# Substitutions in a minibinder against a pRiA4b Orf3-like protein

The target was the plasmid pRiA4b Orf3-like domain-containing protein from Sporolactobacillus.

Target sequence: MIYQLKIVLKEYDQLLWIRLQLDETVTFATLYDAICYAFDLSAQGAHHFVLSPADAPDRSLLQCEHQCRFSDCFSNSRGLMGRLFYQDTLQTMKFNLFVEQIIPPQKGIKYPMCTTVSKHLGSYIAYHKPWVYDPYEKDLVQVDEPIRSRSELTASINAHLHEDGLNPFLDL

Starting binder sequence: MTAFEELLVELQPYVKTIPGEDANEFFRSAFKAVLTPLPDEDDDENDPELVEKARQQLEAKIAEYKAKRAAQQ

Co-folded model of the target and the binder:
């Protein structure tokens, strides 16, 4: 089965999200890495998942992300399935994880797959850090970063999810 | 670049003058205000009526920030 997730950055209401289709082999560690890549966060940030079905109070923290497959924790329920809490030295963020649908695998699709992102995720990534400290200049400098389209971001996320020759630092 | 993206670029000069903690809150608030007039994914980001609504909301957020800053002095 394939789990279609909508992952929403809660601090921006419903404006910033990604949609992933996850096969049953995906772990929470892989999911976390995908979220960090998509929302321009350091994967080294402090984080934890809370698995919370819509009708129950806070359940348990996920104890071992590298060994827990996503599908083993969310077996039949659509809706809010959990939250990711993230913190680094720059920011604190909360993501809601929604299971939108559960479908059979489609022929010719390589899973996991990002199907799309919210319309303005590119603008967020370009400007959410409105100043950048330059240690050489010892001052804040203006960053002129291009705004990537939904298509460009989706393709970038898929390249990251698949890792096939598109991450030269991992070939070492 | 769309007219809405140009409005988002206009945020940067204001955010750079704001202390770090307040800058993040201002950016979040202004970003949401600019994009609120686009309720439909199919809306034309160059539609003058929608752009004018977004500009008015951006100007309101800037004025709100300036008033907050003046009150803290």

All structures and binding outcomes described here were computed, not measured.

## p.Phe27Arg and p.Glu41Trp

The first mutant combined p.Phe27Arg in the binder's second helix with p.Glu41Trp in its loop. Phe27 had rested against target Tyr12, Tyr124, Tyr127 and His128, while Glu41 had contacted target Lys119 and formed a salt bridge with Arg150. The pair was predicted to destabilize the complex and was dropped. The mutant could not be placed reliably; a charge among aromatic rings or the lost salt bridge may have been responsible.

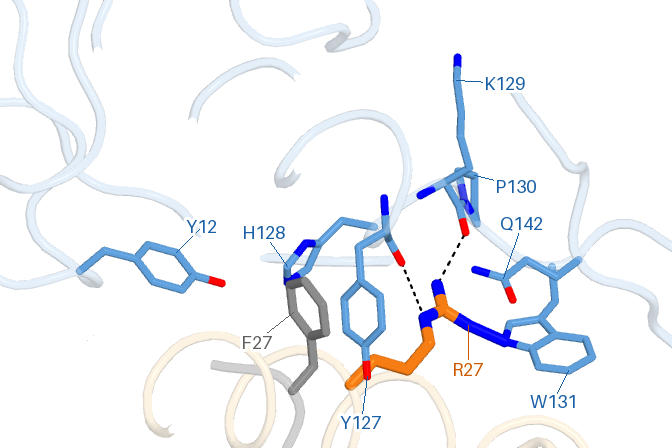
Binder p.Phe27Arg, with the old side chain gray, the new one orange, and target residues including Tyr12, Tyr127 and His128 blue. In every panel, a dashed line is a polar contact in that particular model; some don't hold up in repeat predictions, and the text doesn't count them.

## p.Phe27Leu

The substitution p.Phe27Leu changed only the binder ring that met this aromatic cluster. It gave a predicted loss, and the starting sequence remained the working design. The new contacts were uncertain, but because leucine is also hydrophobic, the result suggested that the ring's size or flat shape mattered.

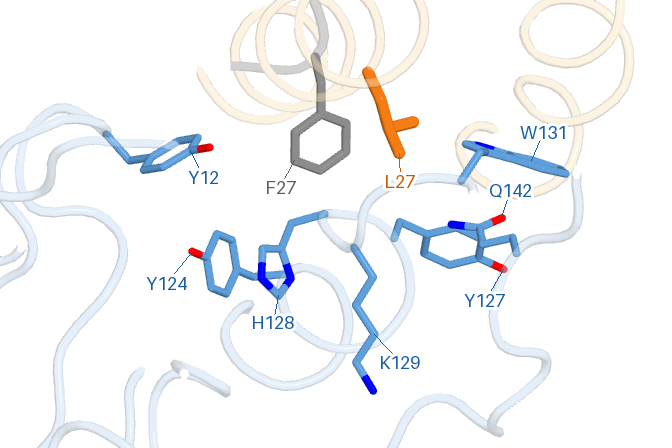
Binder p.Phe27Leu with target Tyr12, Tyr124, Tyr127 and His128.

## p.Arg28Leu and p.Glu45Gln

This mutant carried p.Arg28Leu and p.Glu45Gln. Binder Arg28, in the second helix, had lain against target Glu11 and Tyr12; Glu45, in the loop, had formed a salt bridge with target Lys119 and a hydrogen bond with His120. By the model, the mutant was far less likely to bind. No dependable structure emerged, and removal of either charge could have contributed.

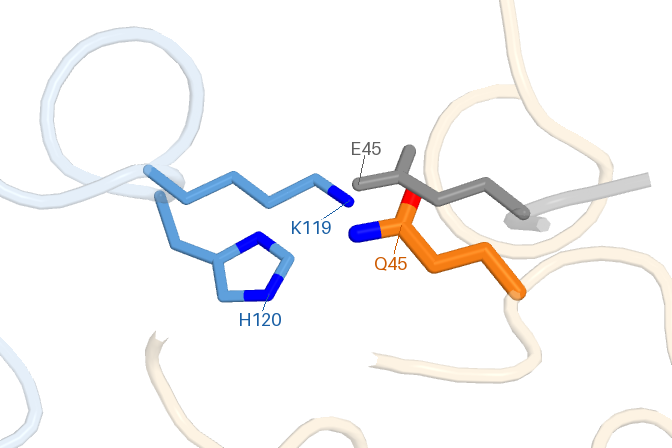
Binder p.Glu45Gln beside target Lys119 and His120.

## p.Gln12Trp

In the binder's first helix, p.Gln12Trp replaced a glutamine that contacted target Tyr127. The mutant was inferior to the working design by the score. Its placement was unresolved, although the bulky indole may have been hard to accommodate where a flexible, polar side chain had fitted.

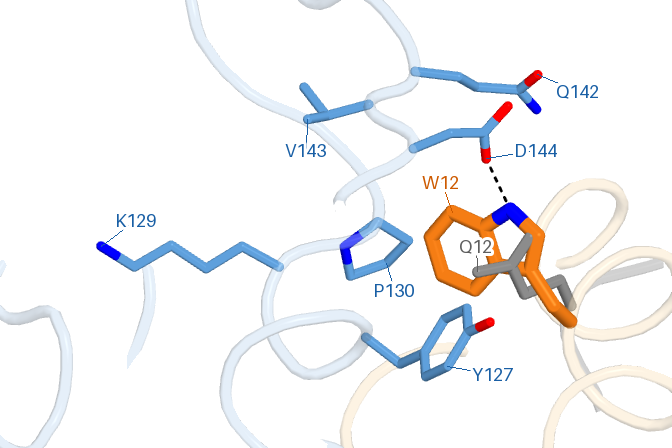
Binder p.Gln12Trp near target Tyr127, Pro130 and Gln142.

## p.Phe27Ser and p.Phe31Met

Together, p.Phe27Ser and p.Phe31Met replaced neighbouring rings on the binder's second helix. Phe27 had faced the aromatic cluster, and Phe31 had touched target Tyr12, Leu16, Ser123 and Tyr124. A large predicted loss followed. The new interface could not be defined, but removing both rings plausibly left much of the target's nonpolar surface uncovered.

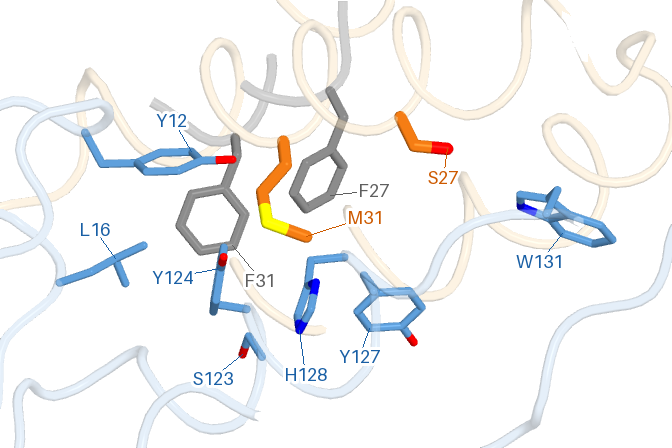
Binder p.Phe27Ser and p.Phe31Met among target Tyr12, Leu16, Tyr124 and Tyr127.

## p.Arg28Pro and p.Phe31Ile

The substitutions p.Arg28Pro and p.Phe31Ile altered two binder residues that shared target Tyr12 as a partner. They were predicted to destabilize the complex greatly, and no trustworthy arrangement was obtained. Proline may have disrupted the helix, while the shorter, branched isoleucine may have filled the ring's space poorly.

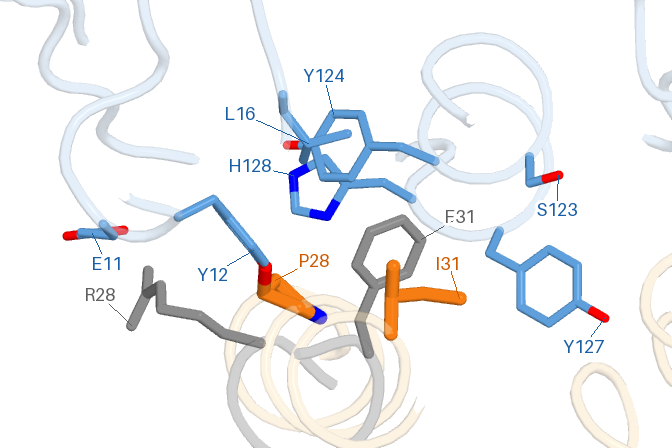
Binder p.Arg28Pro and p.Phe31Ile with target Glu11, Tyr12, Leu16 and Tyr124.

## p.Phe4Leu

Near the start of the binder's first helix, p.Phe4Leu replaced a residue with no persistent target contact. The mutant was superior by the score and became the working design. Leu4 only grazed target His120, so its contacts did not explain the gain.

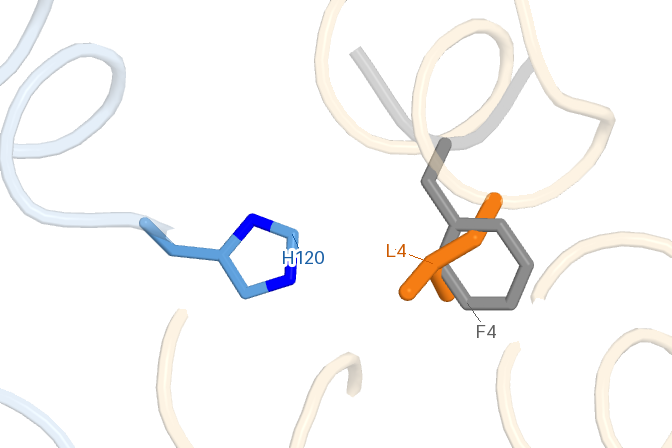
Binder p.Phe4Leu and target His120.

## p.Asn24Ala and p.Arg28Tyr

The next mutant added p.Asn24Ala and p.Arg28Tyr to the second helix. Binder Asn24 had hydrogen-bonded to the backbone of target Leu90, and Arg28 had met target Glu11 and Tyr12. The predicted loss was large, and neither substitution was kept. The binding geometry was uncertain. Alanine cannot make a side-chain hydrogen bond, but replacing the arginine was also a plausible cause.

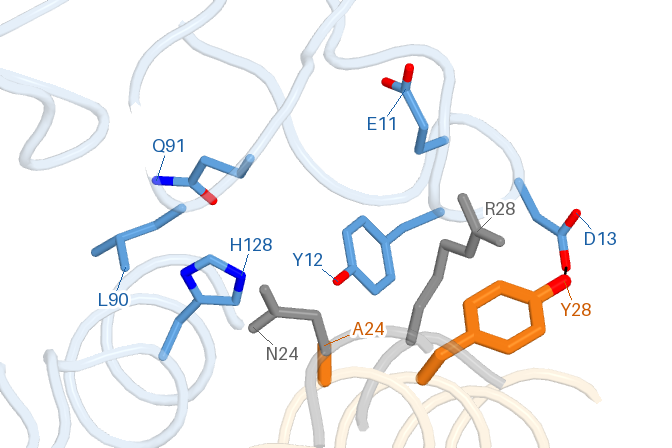
Binder p.Asn24Ala and p.Arg28Tyr with target Glu11, Tyr12 and Leu90.

## p.Lys16Ala

The substitution p.Lys16Ala shortened a first-helix residue that had contacted target Gln142, made a backbone hydrogen bond to it, and formed a salt bridge with target Asp144. This mutant was less likely to bind than the working design, by the model. Ala16 merely brushed target Leu140, suggesting that lysine's reach, charge or both had been useful.

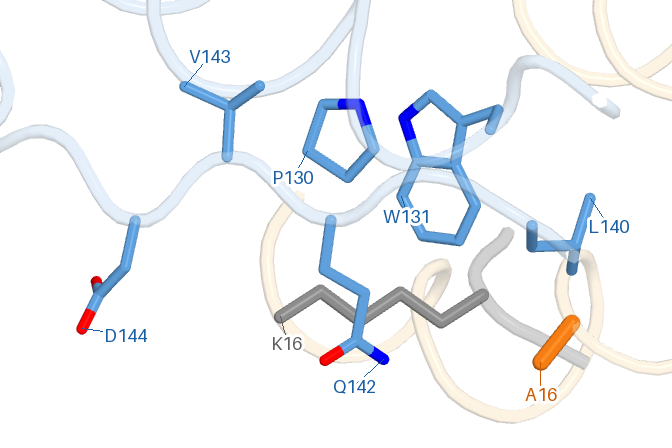
Binder p.Lys16Ala near target Leu140, Gln142 and Asp144.

## p.Leu35Ala and p.Leu38Phe

Here p.Leu35Ala in the second helix accompanied p.Leu38Phe in the loop. Binder Leu35 had leaned on target Leu15 and His120, whereas Leu38 had lacked a consistent partner. The pair was predicted to stabilize the complex, and both entered the working design.

Ala35 retained both neighbours, Phe38 made a backbone hydrogen bond to target His120, and binder Phe31 now reached that histidine too. Hydrogen bonds from binder Glu41 to target Lys119 and from binder Glu45 to target His120 disappeared. The smaller alanine may have let the binder settle around His120, although neither substitution was tested alone.

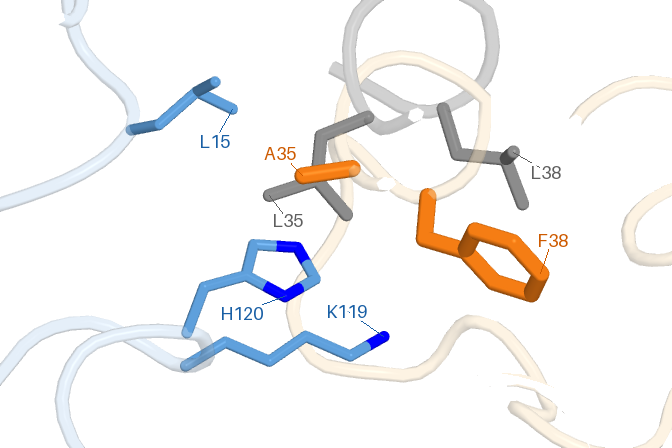
Binder p.Leu35Ala and p.Leu38Phe with target Leu15, Lys119 and His120.

## p.Arg28Lys and p.Phe38His

The substitution p.Arg28Lys preserved the positive charge beside target Glu11 and Tyr12, while p.Phe38His changed the loop residue bonded to target His120. By the score, the mutant was far inferior to the working design. Its contacts could not be assigned. Lysine may have been a poor replacement for the flat guanidinium group, or histidine too polar for its site.

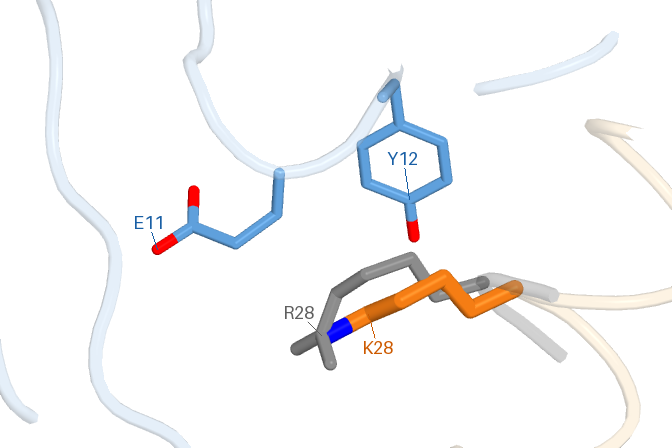
Binder p.Arg28Lys beside target Glu11 and Tyr12.

## p.Gly20Pro

Early in the binder's second helix, p.Gly20Pro replaced a glycine that had no regular contact with the target. The result was a predicted loss, so glycine was retained. Pro20 met target Trp131 and Leu140, and new hydrogen bonds appeared elsewhere. However, binder Val15 and Lys16 lost target Trp131, and binder Leu8 lost target Tyr127. The rigid proline may have shifted the first helix at a cost that outweighed the added contacts.

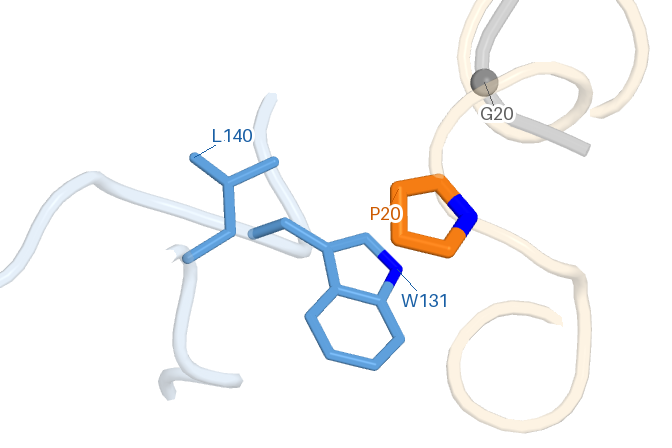
Binder p.Gly20Pro with target Trp131 and Leu140.

## p.Gln12Tyr and p.Arg28Glu

This mutant joined p.Gln12Tyr, at a contact with target Tyr127, to p.Arg28Glu, at the contact with target Glu11 and Tyr12. Binding became much less likely, by the model, and no reliable orientation was found. Repulsion from target Glu11 was one possible cause, and crowding by another aromatic residue at binder position 12 was a second.

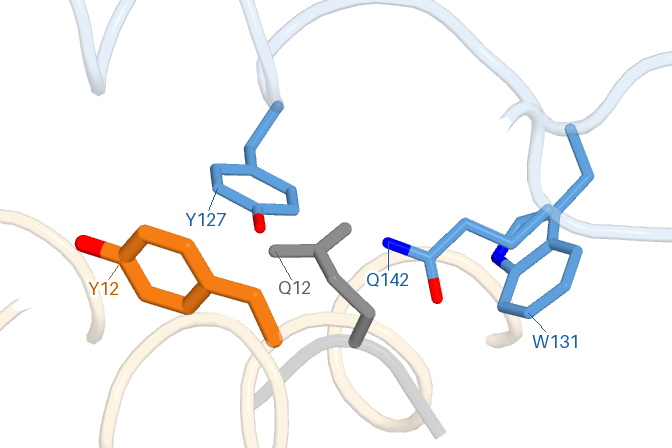
Binder p.Gln12Tyr near target Tyr127, Trp131 and Gln142.

## p.Arg28Ala and p.Phe31Thr

With p.Arg28Ala and p.Phe31Thr, small side chains replaced two that had together covered target Glu11, Tyr12, Leu16, His120, Ser123 and Tyr124. The combination was predicted to destabilize the complex severely. Although the resulting geometry was unclear, lost packing around target Tyr12 offered a likely explanation.

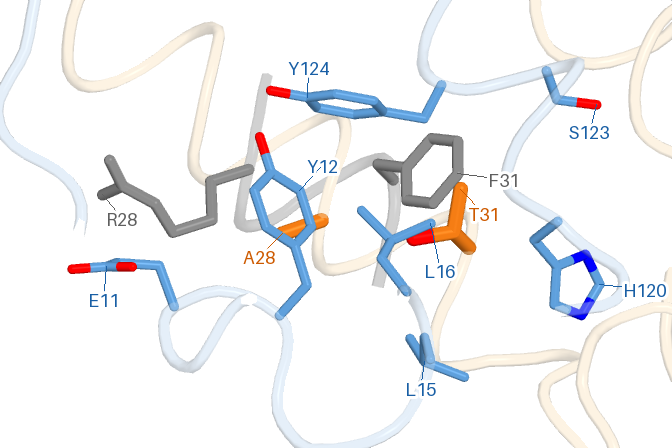
Binder p.Arg28Ala and p.Phe31Thr, laid onto the working design's pose, with target Glu11, Tyr12, Leu16 and Tyr124.

## p.Lys16Leu

The substitution p.Lys16Leu removed a lysine that, in the current working design, touched target Trp131 and Leu140, hydrogen-bonded to the Leu140 backbone and formed a salt bridge with Asp139. The mutant was inferior by the score and was set aside. Leu16 kept only target Trp131, although binder Gln12 gained a hydrogen bond to target Gln142. As with alanine, a nonpolar residue seemed unable to replace lysine's polar interactions.

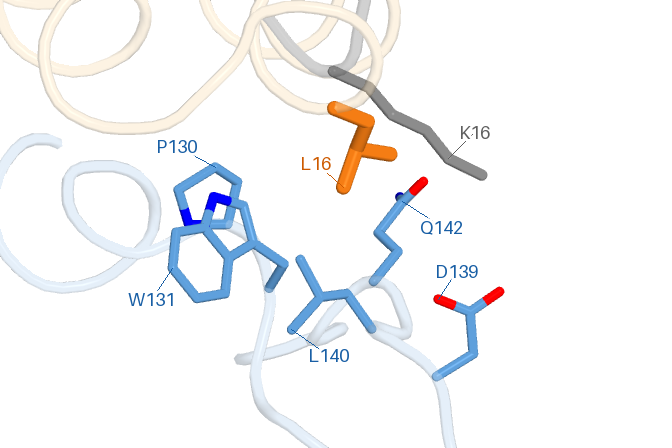
Binder p.Lys16Leu with target Trp131, Asp139 and Leu140.

## p.Pro13Glu and p.Asp43Ala

The substitutions p.Pro13Glu and p.Asp43Ala affected the binder's first helix and loop, respectively. Pro13 had made no lasting target contact, and Asp43 had formed a backbone hydrogen bond to target Lys119. The pair brought a predicted gain and was carried forward.

Glu13 likewise had no regular partner, and Ala43 only skimmed target Lys119. Binder Val9 gained contact with target Tyr127, and binder Gln12 and Val15 with target Pro130. Meanwhile, binder Lys16 lost target Asp139 and Leu140, and binder Asp40 lost a backbone hydrogen bond to target Lys119. Removing proline may have regularized the first helix, but the two effects were not separated.

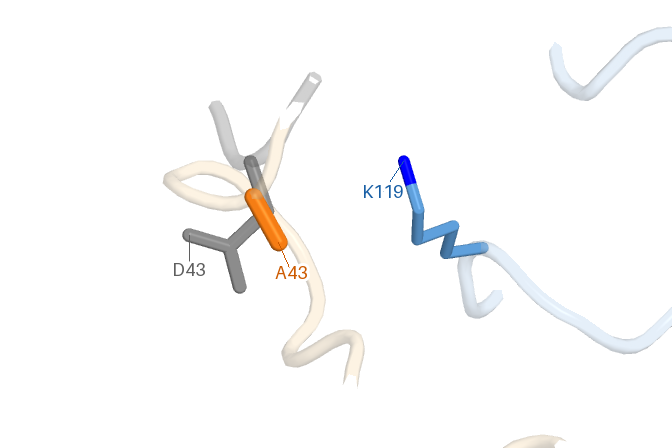
Binder p.Asp43Ala beside target Lys119.

## p.Phe4Leu, p.Pro13Glu, p.Leu35Ala, p.Leu38Phe and p.Asp43Ala combined

The best design carried these five substitutions. It was far superior to the start by the score, and its interface was predicted with confidence.

Final binder sequence: MTALEELLVELQEYVKTIPGEDANEFFRSAFKAVATPFPDEDADENDPELVEKARQQLEAKIAEYKAKRAAQQ

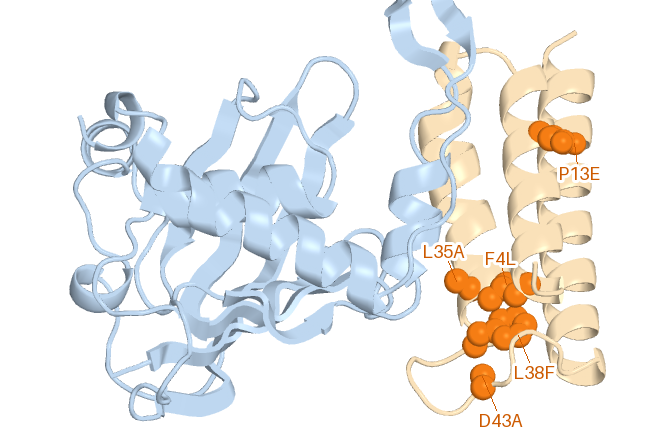
The whole final complex, with the target pale blue, the binder pale orange and side chains that differ from the start as orange spheres.

The predictions favored a binder whose second helix presented aromatic rings at positions 27 and 31 to the surface around target Tyr12 and Tyr124, with arginine at 28 beside target Glu11. The evidence was most direct for Phe27, where even leucine gave a predicted loss. Every mutant altering Arg28 or Phe31 suffered a large predicted loss, although each carried a second substitution.

On the binder's first helix, the predictions preferred leucine to phenylalanine at 4, glutamine to a bulky aromatic at 12, and lysine to a nonpolar residue at 16. Small Ala35 with aromatic Phe38, and helix-compatible Glu13 with Ala43, were favored as pairs. Polar contacts completed the modelled interface, linking binder Asn24 to target Leu90, binder Asp40 to target Trp17 and Lys119, and binder Glu45 to target Lys119, though none was tested alone. The changes to avoid, by the model, were removing the central rings, replacing Arg28 even with lysine, and introducing proline into the second helix.